A nanobody against a DUF7793 domain-containing protein, mutation by mutation

A glutamine stands out in the binding site of this DUF7793 domain-containing protein from a Gammaproteobacteria bacterium: a polar side chain on a helix, among largely hydrophobic neighbors. The binder is a nanobody that reaches this site mainly through its CDR3 loop. All structures and binding effects described here come from computation, and none has been measured in a laboratory.

Target sequence: MDRLETDKLTLLVVEGKYLHLTIHSDEEITLEDVPAVVEFLDQFTEPVPILIERRGRYSISAAVQIAMYKGTKRRLKAVAYLERDYLDSLLTRIARVSYFQHTKVKSFYTREDAVEWLKSAFNSAPIEPGPHDRNTE

Starting nanobody: QVQLQESGGGLVQSGGSLRLSCAASRNSFTLDYMGWYRQAPGNQRELVASILKTGETNYVDSVKGRFTISRDIAENTVYLQMNSLNPEDTAVYYCKGVEAGFLGNLDYWGKGTQVTVSS

In silico complex, binder last:
């Protein structure tokens, strides 16, 4: 299906065109949260555009962030961050240089602007799970 | 992991000066953001001054012209020079460092240092 929902995060396929990751928990994101996200993204045969919305006041260690990035980076065509305030926006610009060398990354204050960038800049072809990810049983 | 240690707090008379220091434990890097925050009893913690890895600084209006944030890269230390102090500056001052990450920032907080400005 086009939805992953846990007690900490939601990952949606929106309009068949981009993914929307929302982290809504106030609890720590741990290594136990990584496999579900990686598996959800691995169902797609082509890199996909993603909107990342950091809604909760969660914590996440450097090791978990590296694991999440390494497990997902091949599936990331473009990354839009939805920012809560100006300080987060400044820090995202710095993170862009540190993490993303070959992936287009941009931050936005509104969902509308982020979605427009993801759709207009990165082809409107529908994203689909790959055939080998299907279970016909 | 990064540990932050504040020093330089204390009791000072109105109109006086203090210099706060915040030393980061990891000597071989500069945090992406360092900032001083303060919290008076019954109030929320508020930003006072910040400095980015790029050198860009920011100040809350109430301290502009009186406080200066700076850093010493060789000592891996950030300073807050506080001049023309008044009783309204009385608070616990916290150092915050931030390392930018993929899904979230890695926030580091010091334990705080008390600044008390007497009349």
């Amino acid at each position: 299906m086009d939805r992953l929902e846990t007690d900490k995060l939601t990952l949606l396929v929106v309009e068949g065109k981009y993914l929307h990751l929302t982290i809504h928990s106030d609890e720590e994101i741990t290594l136990e949260d990584v496999p579900a996200v990686v598996e959800f993204l691995d169902q797609f045969t082509e890199p996909v555009p993603i909107l990342i919305e950091r809604r909760g006041r969660y914590s996440i260690s450097a090791a978990v962030q590296i694991a999440m990035y390494k497990g997902t980076k091949r599936r990331l065509k473009a990354v839009a961050y939805l920012e809560r305030d100006y300080l987060d926006s400044l820090l995202t610009r710095i993170a862009r240089v540190s993490y993303f060398q070959h992936t287009k990354v941009k931050s936005f204050y509104t969902r509308e602007d982020a979605v427009e960038w993801l759709k207009s800049a990165f082809n409107s072809a529908p994203i689909e799970p790959g055939p080998h990810d299907r279970n016909t049983e | 992991q990064v540990q932050l240690q504040e020093s330089g707090g204390g009791l000072v008379q109105s109109g006086g000066s203090l210099r706060l220091s915040c030393a980061a434990s990891r000597n071989s890097f500069t945090l992406d953001y360092m900032g001083w925050y303060r919290q008076a009893p019954g109030n929320q913690r508020e930003l006072v001054a910040s400095i980015l890895k790029t050198g860009e600084t920011n100040y809350v209006d109430s301290v502009k012209g009186r406080f200066t944030i700076s850093r010493d890269i060789a000592e891996n230390t950030v300073y807050l020079q506080m001049n023309s102090l008044n009783p309204e500056d009385t608070a616990v001052y916290y150092c915050k460092g931030v390392e930018a990450g993929f899904l979230g920032n890695l926030d580091y907080w010091g334990k705080g240092t008390q600044v008390t400005v007497s009349s």

Residues are numbered sequentially along each chain, with no antibody numbering scheme. Each variant is built on and compared with the reference, the best design up to that point.

Variant 1. Gly101Val+Phe102Trp+Leu103Ser alters the middle of CDR3. Gly101 only grazes the target. Phe102 lies against the target's Met68, Tyr69, Leu76, Tyr99 and Phe100, Leu103 lies against its Ile23, Ile52, Ile60 and Met68, and both form backbone hydrogen bonds with its Gln65. Carrying these mutations, the binder is predicted to bind far worse than the reference. No reliable pose emerges. Crowding, lost hydrophobic contact or a stiffer loop could each be responsible.

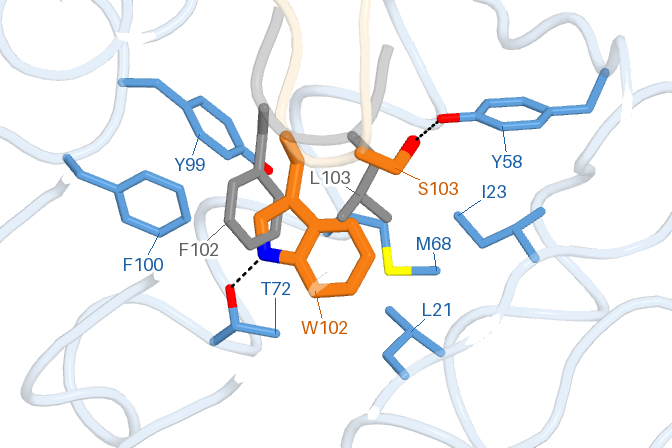
Phe102Trp and Leu103Ser, with old side chains in gray, new ones in orange and target residues, including Met68, Tyr99 and Phe100, in blue. Each close-up shows one of several predicted models, with close polar atoms joined by dashes; a bond that most other predictions lack is treated as absent in the text.

Variant 2. Leu106Lys replaces a CDR3 leucine that rests on the target's Ser61 and Ala62. Predicted binding afterwards is about unchanged, and the reference stays. The lysine just brushes the target's Ile60, while the binder's Glu56 gains a salt bridge to the target's Arg93. Either the leucine contributes little or the bridge offsets its loss.

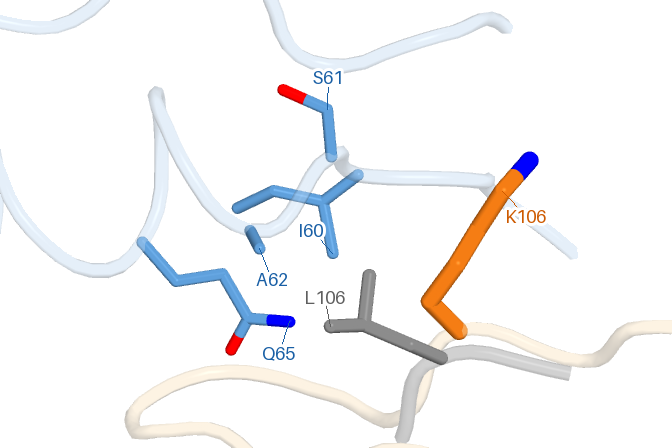
Leu106Lys beside the target's Ile60, Ser61, Ala62 and Gln65.

Variant 3. Phe29Trp+Val98Ile+Gly104Met enlarges three residues. Phe29 in CDR1 has no lasting contact; in CDR3, Val98 grazes the target's Leu91 and Gly104 makes a backbone hydrogen bond to its Gln65. This variant is computed to bind better and becomes the reference. Trp29 skims the target's Ala62, Ile98 meets its Leu87 and Leu91, and Met104 covers its Tyr58, Ser59 and Ile60 while keeping the Gln65 bond. The binder's Leu52 also reaches the target's Ile94, and Asn105 bonds to the target's Asp88. Burying more nonpolar surface probably helps, though no single mutation can be credited.

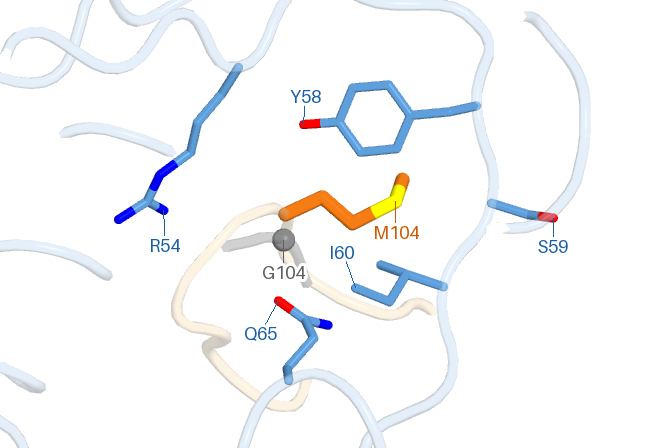
Gly104Met with the target's Tyr58, Ser59, Ile60 and Gln65.

Variant 4. Leu103Lys puts a positive charge in place of the CDR3 leucine, which now contacts the target's Ile52 and Met68 and makes backbone hydrogen bonds to its Tyr58 and Gln65. The model suggests that this severely hinders recognition of the target. It finds no convincing pose, probably because a charge is costly to bury among hydrophobic side chains.

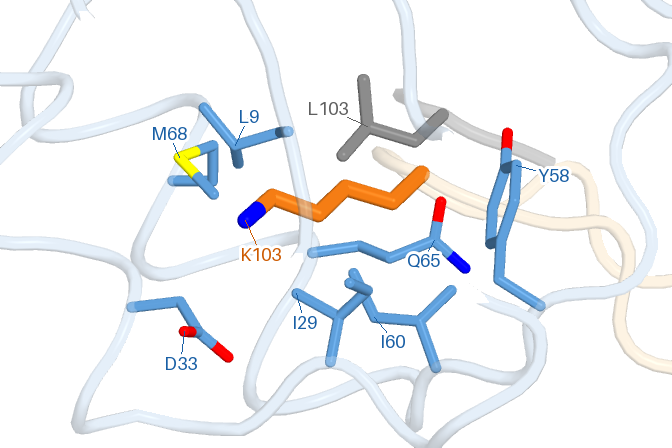
Leu103Lys, laid onto the earlier design's pose, near the target's Tyr58, Ile60, Gln65 and Met68.

Variant 5. Asn105Gly removes a CDR3 side chain at a position that hydrogen-bonds to the target's Arg54 and Asp88 and leans on its Leu91. The mutation is predicted to be highly detrimental to binding, and the complex cannot be placed with confidence. Asparagine's amide can both donate and accept hydrogen bonds, so its loss may leave this polar patch without a partner.

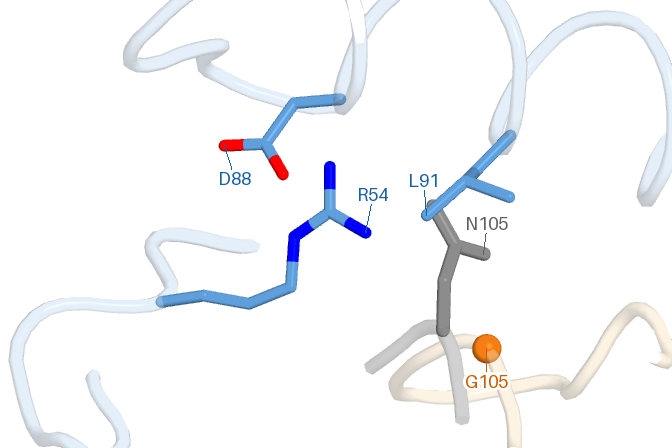
Asn105Gly with the target's Arg54, Asp88 and Leu91.

Variant 6. Leu52Tyr enlarges the CDR2 residue that sits on the target's Leu90 and Ile94. With tyrosine here, the binder is expected to bind worse than the reference. Both contacts survive, so they do not explain the decline. A flat ring may simply fit this aliphatic surface less well.

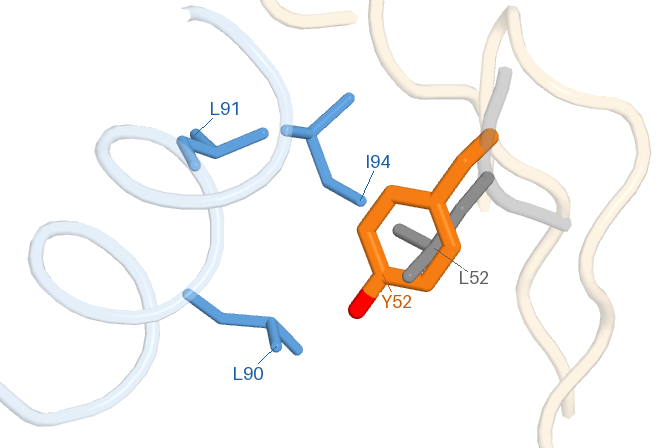
Leu52Tyr beside the target's Leu90, Leu91 and Ile94.

Variant 7. Leu103Glu brings a negative charge to the CDR3 position that faces the target's Ile52 and Met68. Modelled binding is greatly reduced, with no dependable pose. Since lysine fares similarly, the likely problem is burying a charge of either sign.

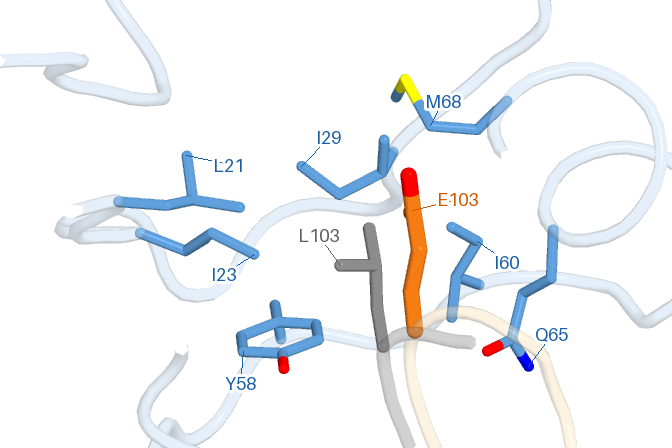
Leu103Glu, laid onto the earlier design's pose, near the target's Leu21, Ile23, Ile60 and Met68.

Variant 8. Leu52Ser swaps the CDR2 leucine on the target's Leu90 and Ile94 for a small polar residue. Set against the reference, the variant is predicted to bind worse. Serine makes no persistent contact, presumably being too short to cover that patch.

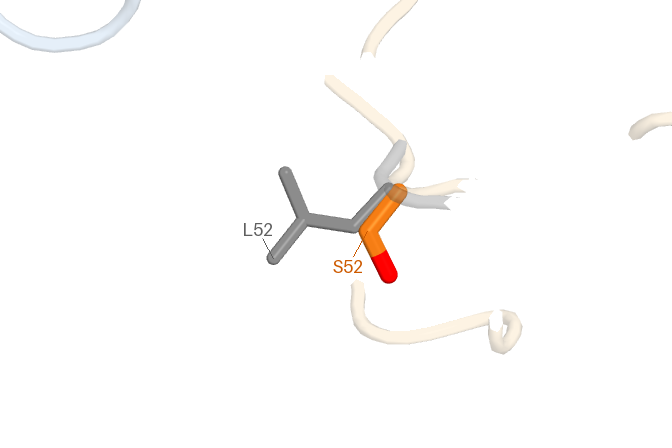
Leu52Ser, with the old binder laid onto the new pose and no target residue close enough to be drawn.

Variant 9. Thr54Gly strips the side chain from a CDR2 residue that has no regular contact with the target. The model suggests that this enhances recognition, and the variant becomes the reference. Glycine makes no regular contact either, so the contacts offer no explanation. Its backbone freedom might let CDR2 settle more comfortably.

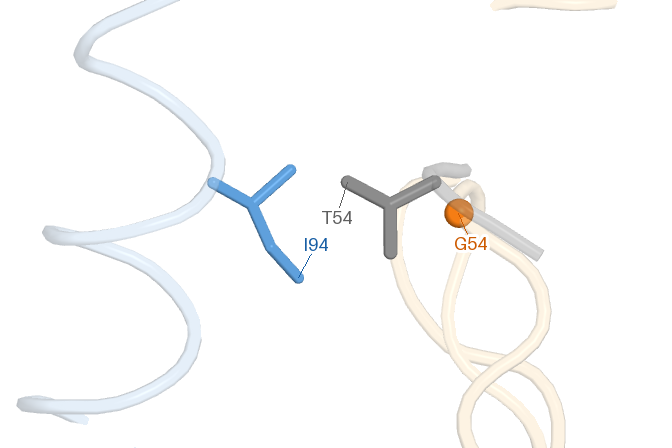
Thr54Gly near the target's Ile94.

Variant 10. Ile98Thr+Phe102Asp+Leu106Phe changes three CDR3 residues. Ile98 touches the target's Leu87 and Leu91, Phe102 sits in the pocket lined by its Met68, Tyr69, Tyr99 and Phe100, and Leu106 touches its Ala62. Together the mutations are predicted to be very damaging to binding, and no credible pose remains. A carboxylate in an aromatic pocket is the obvious suspect, but this variant does not isolate it.

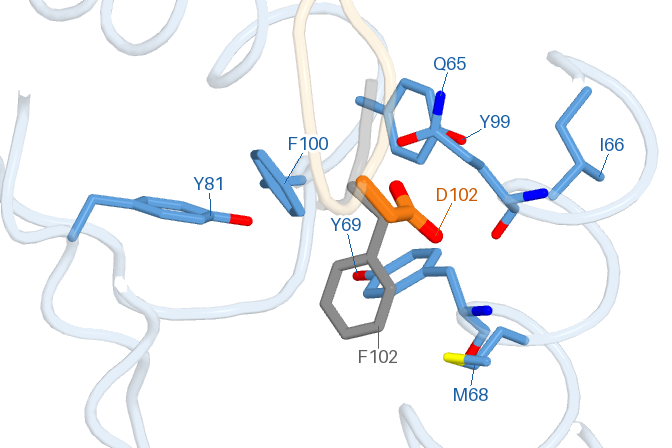
Phe102Asp, laid onto the earlier design's pose, among the target's Met68, Tyr69, Tyr99 and Phe100.

Variant 11. Leu52Val shortens the CDR2 residue on the target's Leu90 and Ile94 while keeping it hydrophobic. Carrying valine, the binder is computed to bind worse than the reference. Val52 holds only Ile94, and the binder's Asp32 loses its own contact with that residue. Taken with tyrosine and serine, this suggests that leucine's reach and shape both matter.

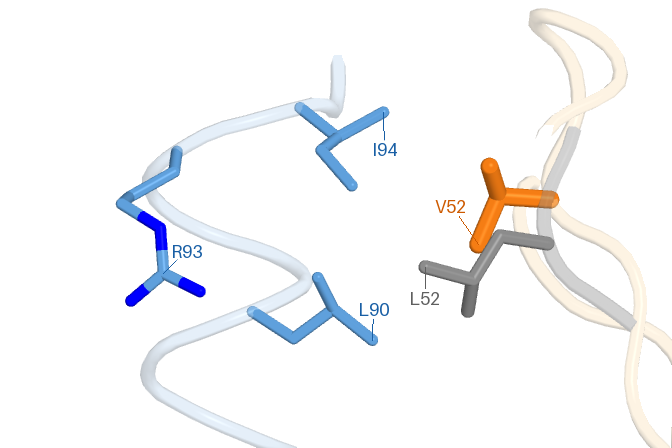
Leu52Val beside the target's Leu90, Arg93 and Ile94.

Variant 12. Leu52Phe+Leu103Phe+Leu106Ile replaces the leucines that contact, respectively, the target's Leu90 and Ile94, its Ile52 and Met68, and its Ala62. Predicted binding falls sharply. Yet Phe52 adds the target's Leu87 and Leu91, Phe103 adds its Leu21, Ile106 adds its Ser61, and the binder's Asp107 forms a salt bridge with its Arg84. Meanwhile, position 103 loses its backbone bond to the target's Tyr58, Phe102 leaves the target's Tyr99, and Asp32 leaves the target's Ile94. The rings may push neighboring residues out of place, though the blame cannot be divided. Extra contacts need not mean a better fit.

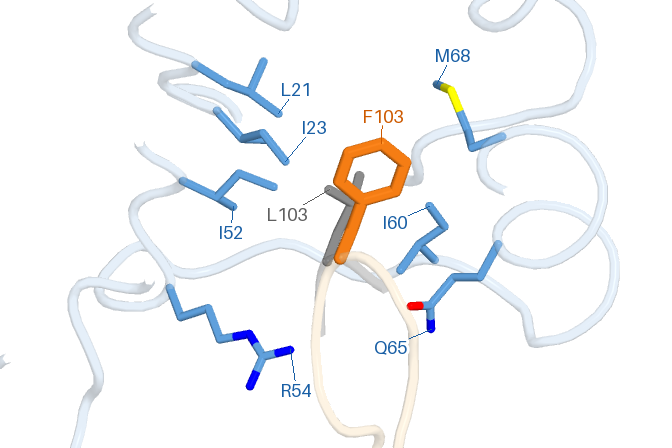
Leu103Phe among the target's Leu21, Ile23, Ile52 and Met68.

Variant 13. Asn105Met puts a longer, nonpolar side chain where asparagine bonds to the target's Asp88 and touches its Leu91. The variant is computed to bind far worse than the reference and has no trustworthy pose. Methionine and glycine differ greatly in size but both lack the amide, which points to hydrogen bonding as the requirement.

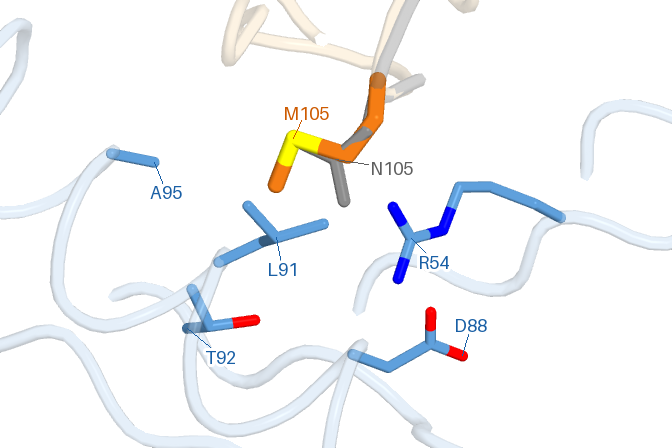
Asn105Met with the target's Arg54, Asp88 and Leu91.

Variant 14. Tyr33Asp replaces a CDR1 ring that lies against the target's Leu87. The model suggests that this strongly hinders recognition, and it settles on no clear pose. Aspartate is a poor partner for leucine, and the tyrosine may also help support the binder's own loops.

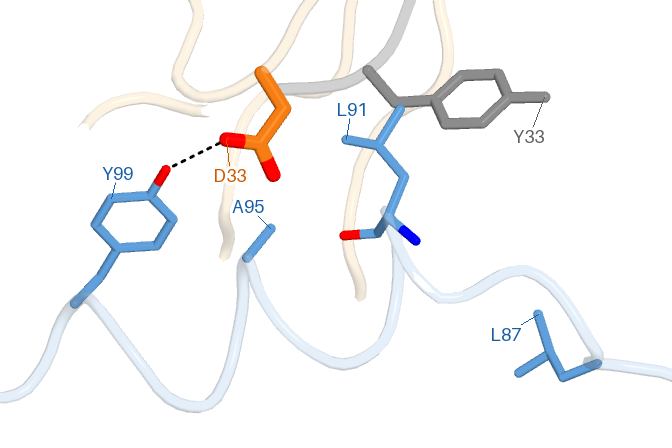
Tyr33Asp near the target's Leu87, Leu91, Ala95 and Tyr99.

Variant 15. Phe102Tyr adds a hydroxyl to the CDR3 ring, whose pocket includes the target's Ile52 and Leu76 as well as Met68, Tyr69, Tyr99 and Phe100. The mutation is predicted to be detrimental to binding. Tyr102 gains a hydrogen bond to the target's Thr72 but loses its Ile52 and Leu76, and the binder's Leu103 loses a backbone bond to the target's Arg54. The hydroxyl seems to shift the ring at a cost the new bond does not repay.

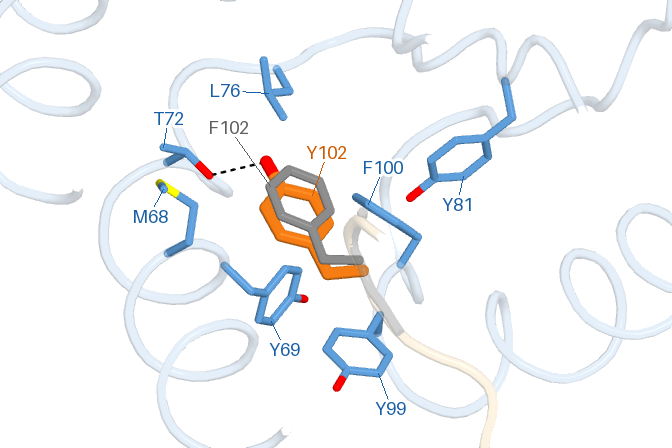
Phe102Tyr among the target's Met68, Tyr69, Thr72, Leu76, Tyr99 and Phe100.

Variant 16. Glu99Leu removes a charge from a CDR3 residue that only skims the target's Ala62. With this mutation, the binder is predicted to bind better, and the variant becomes the reference. Leu99 itself still only skims Ala62, but the binder's Trp29 now rests on the target's Ala62 and Ile66. The benefit is probably indirect, with leucine helping to seat the tryptophan.

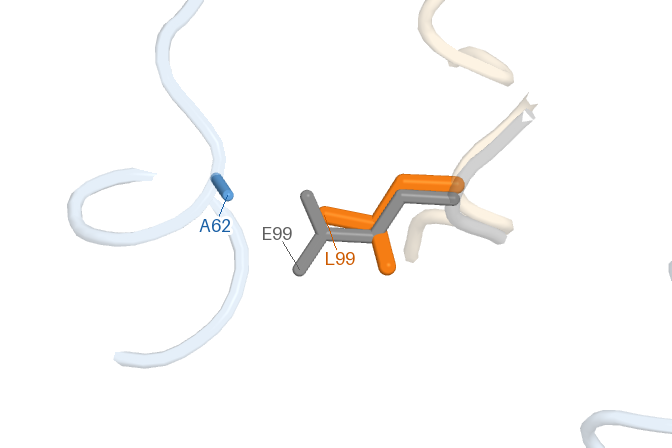
Glu99Leu beside the target's Ala62.

The best design overall carries Phe29Trp+Thr54Gly+Val98Ile+Glu99Leu+Gly104Met. It is predicted to bind far better than the starting nanobody, with moderate confidence in the modelled interface.

Final nanobody: QVQLQESGGGLVQSGGSLRLSCAASRNSWTLDYMGWYRQAPGNQRELVASILKGGETNYVDSVKGRFTISRDIAENTVYLQMNSLNPEDTAVYYCKGILAGFLMNLDYWGKGTQVTVSS

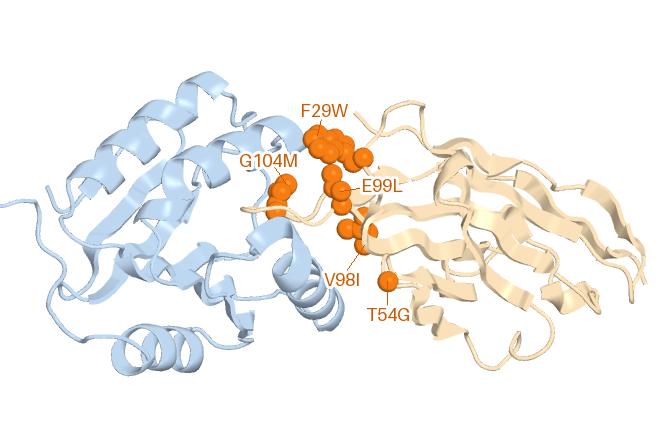
The whole final complex, with the target in pale blue, the binder in pale orange and the side chains that differ from the start as orange spheres.

The predictions favor a hydrophobic CDR3 tip whose backbone hydrogen-bonds to the target's Gln65, Arg54 and Tyr81. The binder's position 102 suits phenylalanine, in the pocket around the target's Met68, Tyr69, Tyr99 and Phe100. Position 103 suits leucine against the target's Leu21, Ile52 and Met68, and position 105 suits asparagine facing the target's Asp88. Outside CDR3, the favored residues are Tyr33 on the target's Leu87 and Leu52 across its Leu90 and Ile94.

The binder's Trp29, Ile98 and Met104 extend the nonpolar contact and are favored as a group, while Gly54 and Leu99 appear to help indirectly. Position 106 tolerates lysine. The predictions argue against a charge at 103, aspartate at 33, a hydroxyl on the ring at 102, losing the amide at 105, and either shrinking Leu52 or exchanging it for tyrosine.